# Shaping a nanobody against a scorpion IGF-binding domain protein

The starting design is a 121-residue nanobody set against single insulin-like growth factor-binding domain protein-2 from Centruroides. It rests mostly on target loops, using all three complementarity-determining regions (CDRs) and part of its framework. All structures and binding outcomes here are computed predictions, not measurements.

Target: MIQVTMMRILFFLVYSFLSLSQSKSIDEIVCSCENVSCPPSQSCSFGKTRDICNCCYICAKGPNEECGGIYNYAGTCANGLKCKPHESLKQLPGKCVDK

Starting design: QVQLQESGGGLVQAGGSLRLSCAASGTIFSILIMGWYRQAPGKEREFVAAIFSGGPAQYADSVKGRFTISRDNAKNTVYLQMNSLKPEDTAVYYCAVVEYDFAYHDYSLYWGQGTQVTVSS

Backbone model:
């Protein structure tokens, strides 16, 4: 009786853990890099970061450039900068400002 | 240039359902993000839901469990299934899409003209 109860609790915990893993993957962007040709590296005034799909290096955003937005579609600010969100709608691009 | 055509709005009683549609045409690059925003009279535009190409979807807390966003990539069309509608859901609903050019890492945001949803008590 105790051993059957522990087994049911274990199945419940494993099922809950699998559900948590599925929830975690829901937050991740689903992209494929298979057909993406990254252009040759170019000179970036503010360093490099990854694109929205994490396929290629792209230039990081400099001061007062657009950044962030939903799914980070406008890109990432350079080191030493932060993305100040859009004033009324955080899903729209913000601006890179000093930390 | 991307053009957006919204449909499916109207008048519905509280507790009812509506399905919004938005078809995108004139695309040259990838449409990565399709979504819905809304604006009630005298209020600022607010986020409702968005979906990335193939998922995942994101929802405003106020609509979770009642609204479902989906897309048909072959038709470049996004849908918003709205269930258990409340008077506070009354607004103009706007379709929005983000087109992304992977070659130049550039994006463009496009808005529809809006469709009215009115939920009566």
């Amino acid at each position: 009786m105790i051993q059957v109860t522990m087994m049911r609790i274990l199945f419940f915990l494993v099922y809950s853990f699998l559900s948590l893993s599925q929830s975690k993957s829901i937050d991740e962007i689903v992209c494929s890099c298979e057909n993406v040709s990254c252009p040759p590296s170019q000179s970036c005034s503010f360093g490099k970061t990854r694109d929205i799909c994490n396929c290629c290096y792209i230039c990081a955003k400099g001061p007062n450039e657009e950044c962030g937005g939903i799914y980070n579609y406008a890109g990432t600010c350079a080191n030493g900068l932060k993305c100040k969100p859009h004033e009324s709608l955080k899903q729209l691009p913000g601006k890179c400002v000093d930390k | 240039q991307v053009q957006l055509q919204e449909s499916g709005g109207g008048l519905v009683q509280a507790g009812g359902s509506l399905r919004l549609s938005c078809a995108a045409s004139g695309t040259i690059f990838s449409i990565l993000i399709m979504g819905w925003y809304r604006q009630a009279p005298g209020k600022e535009r607010e986020f409702v839901a968005a979906i990335f190409s193939g998922g995942p979807a994101q929802y405003a807390d106020s609509v979770k469990g009642r609204f479902t966003i989906s897309r048909d990539n072959a038709k470049n069309t996004v849908y918003l299934q709205m269930n258990s509608l409340k008077p506070e859901d009354t607004a103009v609903y706007y379709c929005a899409v983000v087109e992304y050019d992977f070659a130049y890492h550039d994006y463009s945001l496009y808005w529809g003209q809006g469709t009215q949803v009115t939920v009566s008590s």

Numbering is sequential along each chain, not by an antibody scheme. The binder's CDR1 and CDR2 gather around target I52, I70 and Y71, CDR3 stretches from target C53 to Y73, and the framework meets target L89, Q91 and L92. Each round makes substitutions in the working design, the best binder so far, and is compared with it.

## CDR2 and the surrounding loops

Round 1 makes A50H/S53G/P56I/V98D. Binder A50 and P56 form backbone hydrogen bonds with target Y71, S53 grazes target V30, and V98 lies against target Y73. After these substitutions, predicted affinity is far lower. No reliable pose emerges; crowding near target Y71 or charge beside Y73 could be responsible.

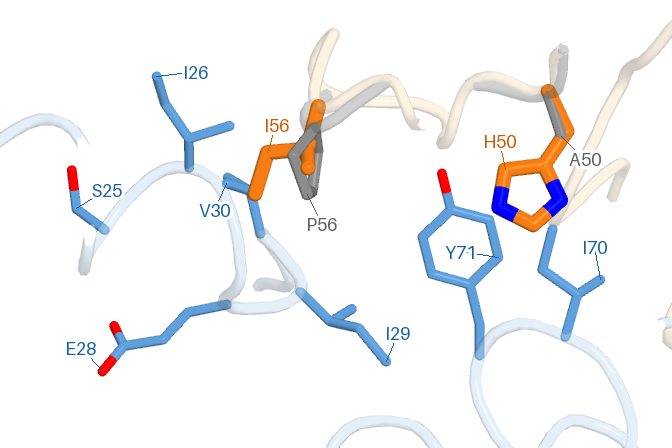
P56I and A50H overlaid on the earlier pose near target I29 and Y71, with old side chains gray, new ones orange and target residues blue. Throughout, dashed lines are the polar contacts of just the one model drawn; some don't hold up in repeat predictions, and the text doesn't count them.

Round 2 makes L32V/I51A/Y107N/L109W. Binder L32 contacts target I52, while I51 and L109 make only marginal contact. Binder Y107 hydrogen-bonds to target E66 and lies against Y73, A74 and P93. This binder is a far weaker predicted hit, with no dependable placement. Losing the tyrosine ring is one plausible cause.

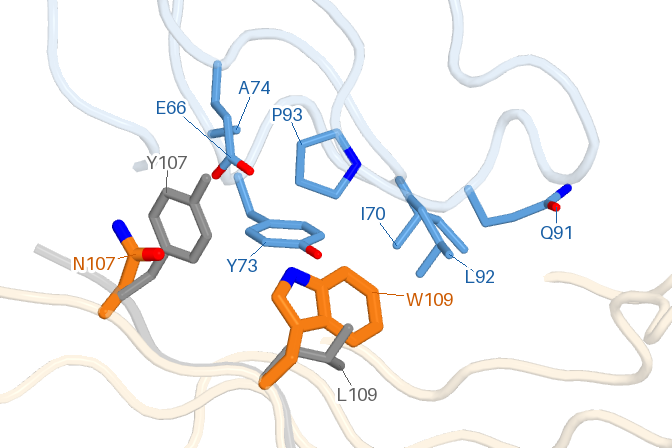
Y107N and L109W overlaid on the earlier pose near target E66, Y73 and L92.

Round 3 makes S53K, where the serine skims target V30. The predicted effect is about neutral, and the serine stays. Lysine also only skims that residue, apparently finding no partner for its charge.

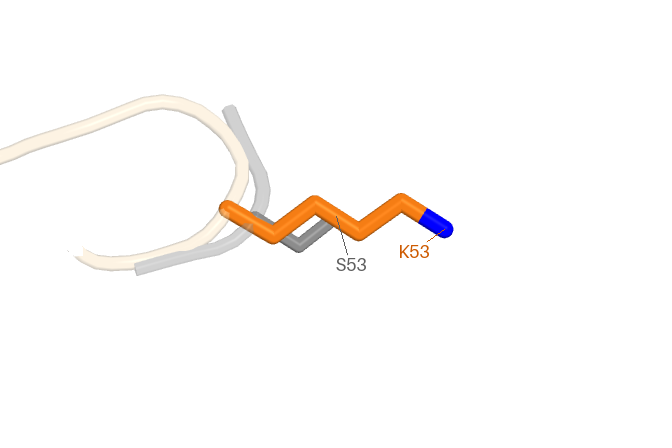
S53K, with no target residue near enough to draw.

Round 4 makes S53L/G55R/A57V/H105Y. Binder S53 and G55 brush target V30, A57 brushes target Y71, and H105 contacts target C56 and I58. Against the target, the set makes for a better predicted binder, which becomes the working design. In a shifted pose, R55 hydrogen-bonds to the backbone of target I52 and lies along Y71, while Y105 meets target P39, D51 and I58. Arginine's long stem and hydrogen-bonding tip plausibly suit this spot, but the round cannot apportion credit.

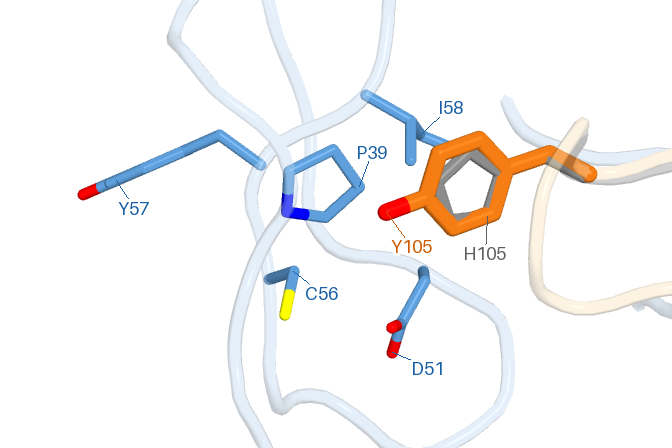
H105Y near target P39, D51 and I58, with the old binder overlaid on the new pose.

Round 5 makes I33T/P56Q/Q58R/V98L. Binder I33, P56, Q58 and V98 together cover target I70, Y71 and Y73. Afterward, modelled affinity is far lower, and the pose is uncertain. Disturbing so much of one hydrophobic patch may explain it.

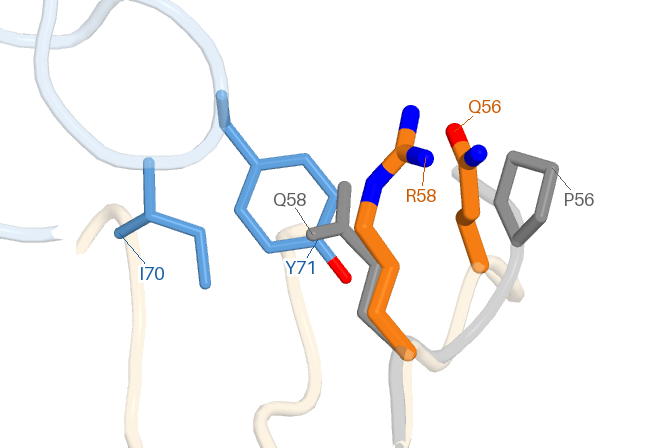
Q58R and P56Q overlaid on the earlier pose beside target I70 and Y71.

Round 6 makes S30Y/L53F/R55N/F102H. Binder S30 has no stable contact, L53 grazes target E28, R55 bridges target I52 and Y71, and F102 contacts target I52 and C53. The variant is a much weaker predicted hit. The pose moves, N55 merely brushes target V30, and the other new side chains find no lasting partner. The contacts lost at binder positions 55 and 102 probably contribute.

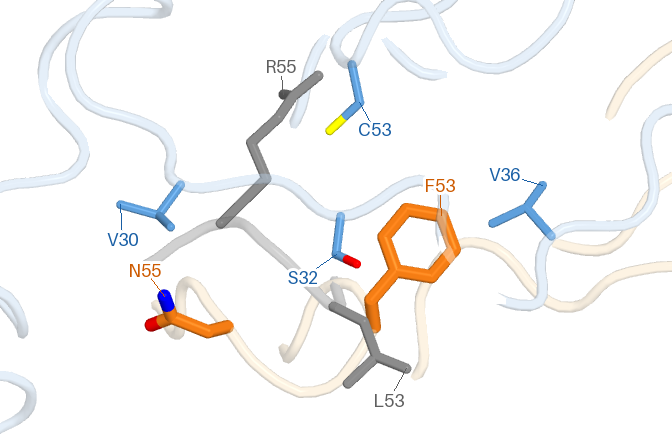
R55N and L53F near target V30 and C53, with the old binder overlaid on the new pose.

Round 7 makes I51F, where the isoleucine just reaches target Y71. The predicted effect is unfavorable. Phenylalanine makes no stable contact, the pose shifts, and binder I33 loses target Y71 and Y73. The larger ring may act indirectly, by distorting the base of CDR2.

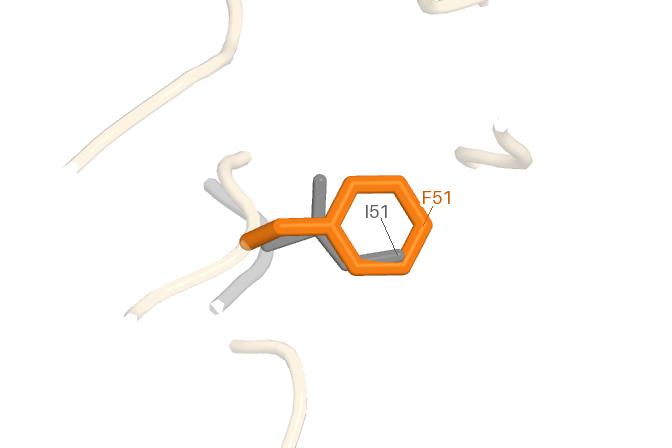
I51F with the old binder overlaid on the new pose and no target residue near enough to draw.

## The patch around target I70, Y71 and Y73

Round 8 makes L32V/I33W/Q58W/Y105H. Binder I33 and Q58 sit on this patch, L32 on target I52, and Y105 on target P39, D51 and I58. The set makes for a far worse predicted binder, with no trustworthy pose. The tryptophans may overfill the available space.

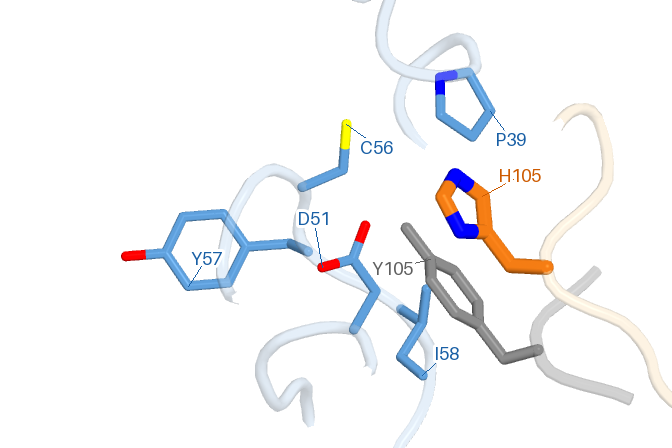
Y105H beside target P39, D51 and I58.

Round 9 makes I33D/V98R/F102S/L109R. Binder I33 and V98 contact target Y73, L109 grazes it, and F102 covers target I52 and C53. After the change, expected affinity is far lower, and docking is unresolved. Charged and polar groups probably pay a price for shedding water against these largely nonpolar surfaces.

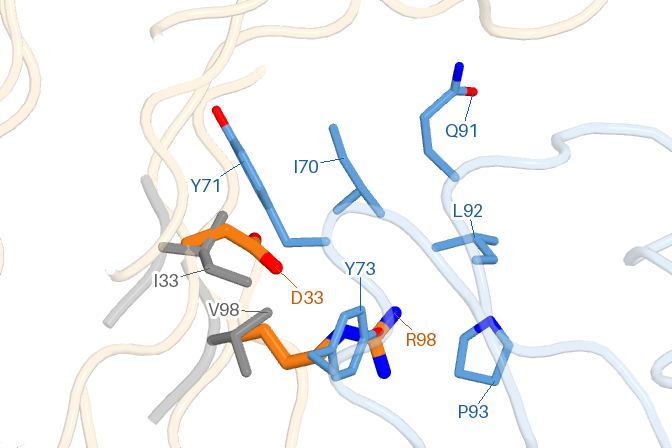
V98R and I33D overlaid on the earlier pose near target Y71 and Y73.

Round 10 makes P56L, where the proline's backbone hydrogen-bonds to target Y71. This binder is a weaker predicted hit. The bond survives, but the pose shifts and neighboring binder R55 loses target I52 and Y71. Proline's rigidity may help aim the arginine.

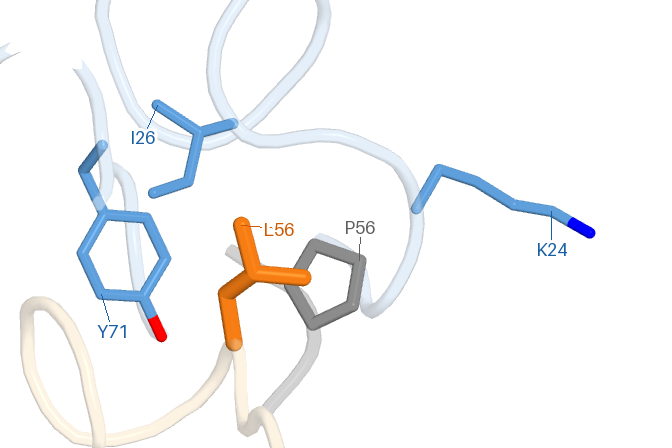
P56L near target I26 and Y71, with the old binder overlaid on the new pose.

Round 11 makes I33F/F52L/Q58E/Y105N. Binder I33, F52 and Q58 all touch target Y71, and Y105 touches target P39, D51 and I58. The predicted effect is strongly unfavorable. In the altered pose, F33 and E58 meet target Q91, L52 meets target I70, and N105 keeps target D51 and I58. Binder A50 loses its hydrogen bond to target Y71, suggesting that the new contacts cannot replace the old fit around that ring.

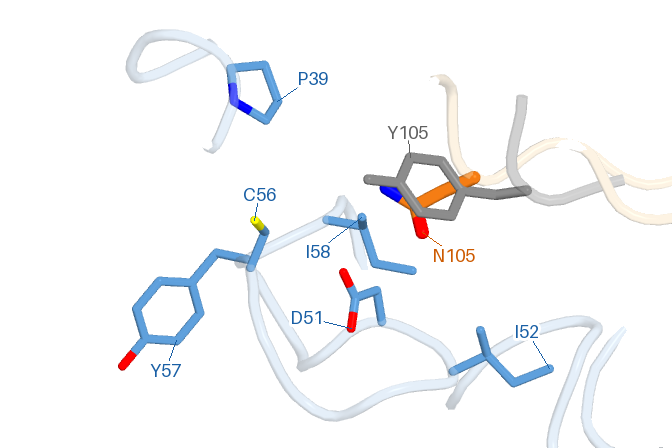
Y105N near target D51 and I58.

## The reach of CDR2 and CDR3

Round 12 makes S30R/R55G/Y107G/L109R. Binder R55 hydrogen-bonds to target I52 and Y107 to target E66, while S30 and L109 touch little or nothing. These substitutions make for a much poorer predicted binder that cannot be placed with confidence. Glycine offers no side chain for either bond, a likely contributor.

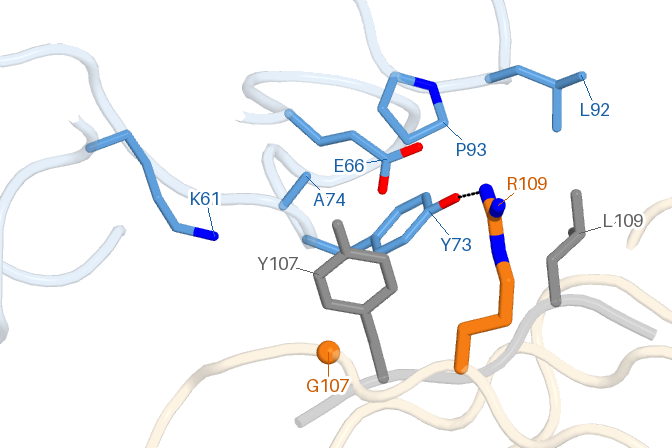
Y107G and L109R near target E66, Y73 and L92.

Round 13 makes R55V alone, replacing the side chain that spans target I52 and Y71. Predicted affinity is far lower. Valine only brushes target I26, and in the shifted pose binder L32 loses target I52 and I33 loses target Y71. Arginine's reach appears to steady the wider interface, and branched valine may also suit this formerly glycine position poorly.

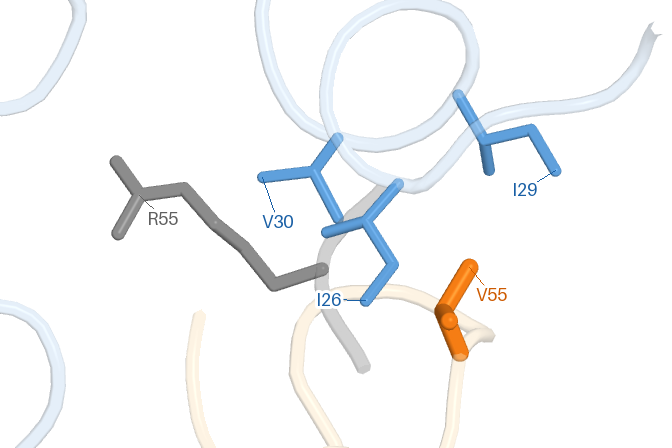
R55V near target I26, I29 and V30, with the old binder overlaid on the new pose.

Round 14 makes I33W/F102M/Y105S/Y107D. Binder I33 and Y107 contact target Y73, F102 contacts target I52 and C53, and Y105 contacts target P39, D51 and I58. The variant is a far weaker modelled hit, without a credible pose. One possible cause is repulsion between the new aspartate and target E66.

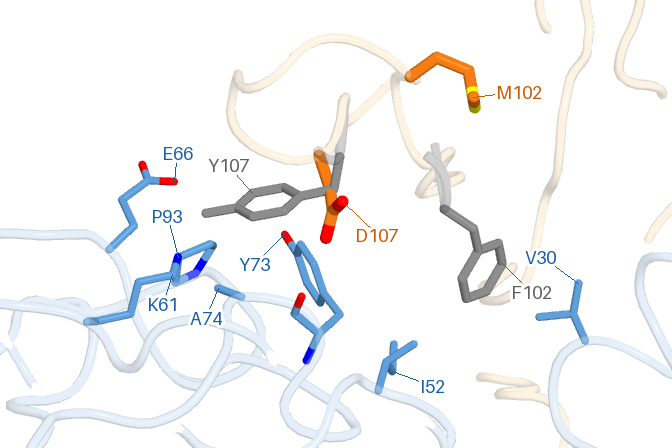
Y107D and F102M overlaid on the earlier pose near target I52, E66 and Y73.

Round 15 makes Y105G, removing the ring that rests on target P39, D51 and I58. The predicted effect is favorable, and this becomes the working design. Glycine hardly touches the target, but binder L32 gains target C53, Y100 gains D51 and F102 gains V36, although binder I33 loses target I70. Less bulk or a freer backbone may let CDR3 settle closer. The tyrosine was apparently dispensable, despite arriving in an improved design.

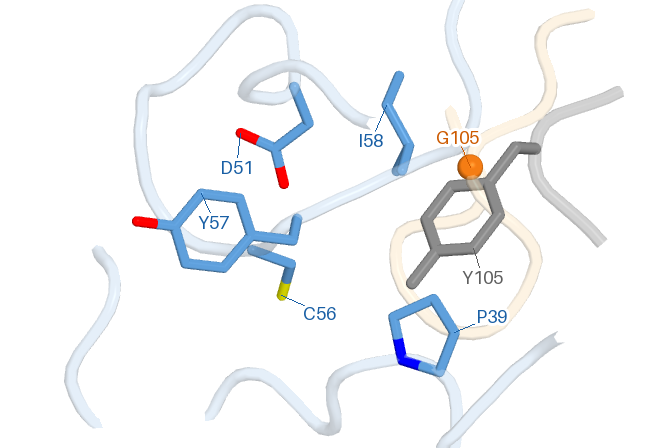
Y105G beside target P39, D51 and I58.

## Side chains facing the target's tyrosines

Round 16 makes I33A, where the isoleucine lies against target Y71 and Y73. This makes for a far worse predicted binder, with no reliable pose. Alanine probably leaves a gap between the rings. Larger and more polar replacements also fared badly, though only in combinations.

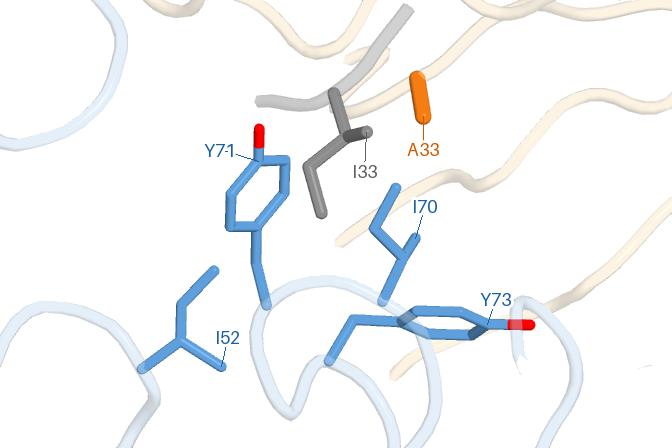
I33A near target I70, Y71 and Y73.

Round 17 makes L109F, where the leucine lightly touches target Y73 and L92. Predicted affinity is about the same, so leucine stays. Phenylalanine contacts both more fully, and the contacts do not explain why this brings no gain.

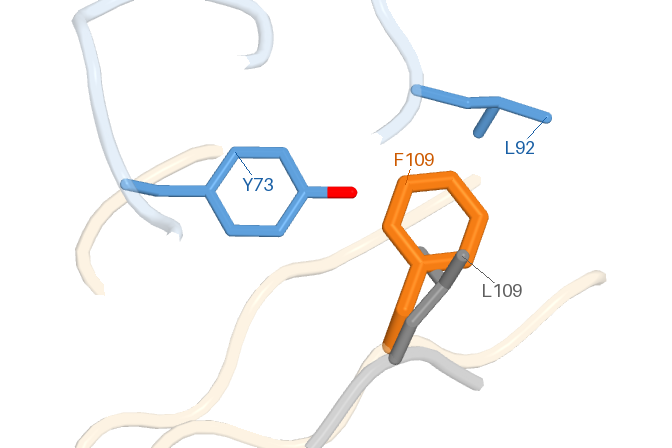
L109F beside target Y73 and L92.

Round 18 makes Q58D, where the glutamine rests against target I70 and Y71. This binder is a weaker predicted hit. Aspartate holds no stable contact, and binder A50 loses its hydrogen bond to target Y71. A shorter, charged side chain seems ill suited to covering this patch.

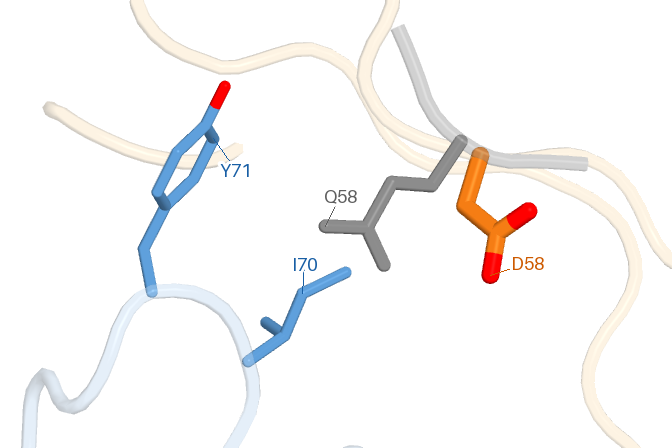
Q58D beside target I70 and Y71.

## What the target wants from a binder

The best design comes from round 15 and carries S53L/G55R/A57V/H105G relative to the start. It is predicted to bind far better than the starting design, with a confidently modelled interface.

Final design: QVQLQESGGGLVQAGGSLRLSCAASGTIFSILIMGWYRQAPGKEREFVAAIFLGRPVQYADSVKGRFTISRDNAKNTVYLQMNSLKPEDTAVYYCAVVEYDFAYGDYSLYWGQGTQVTVSS

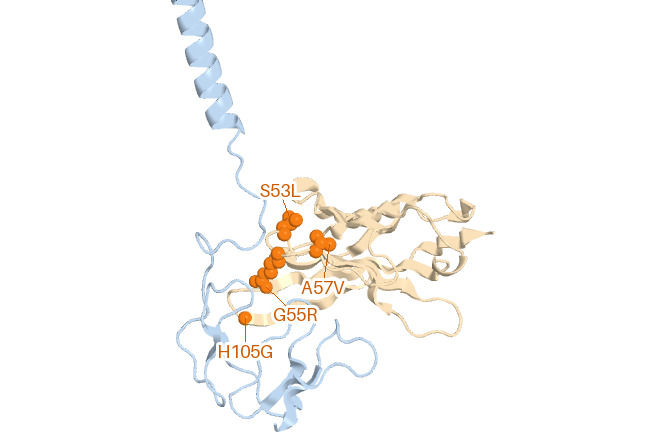
The whole final complex, with the target pale blue, the binder pale orange and side chains that differ from the start as orange spheres.

The predictions favor a close fit around target I52, I70, Y71 and Y73. Single substitutions support a medium hydrophobic side chain at binder position 33, arginine at 55, proline at 56, glutamine over aspartate at 58, and glycine over tyrosine at 105.

Binder L32, F52, V98, F102 and Y107 supply further hydrophobic contact, with Y107 also hydrogen-bonding to target E66. They change only in groups, so the case for each is less certain. Binder framework residues Y37, R45, F47 and W111 complete the modelled interface but are untested.

The predictions disfavor shrinking binder I33, enlarging I51, replacing R55 with valine, and putting charge against the hydrophobic patch. Binder positions 53 and 109 tolerate some variation, but added contact alone does not ensure better predicted binding.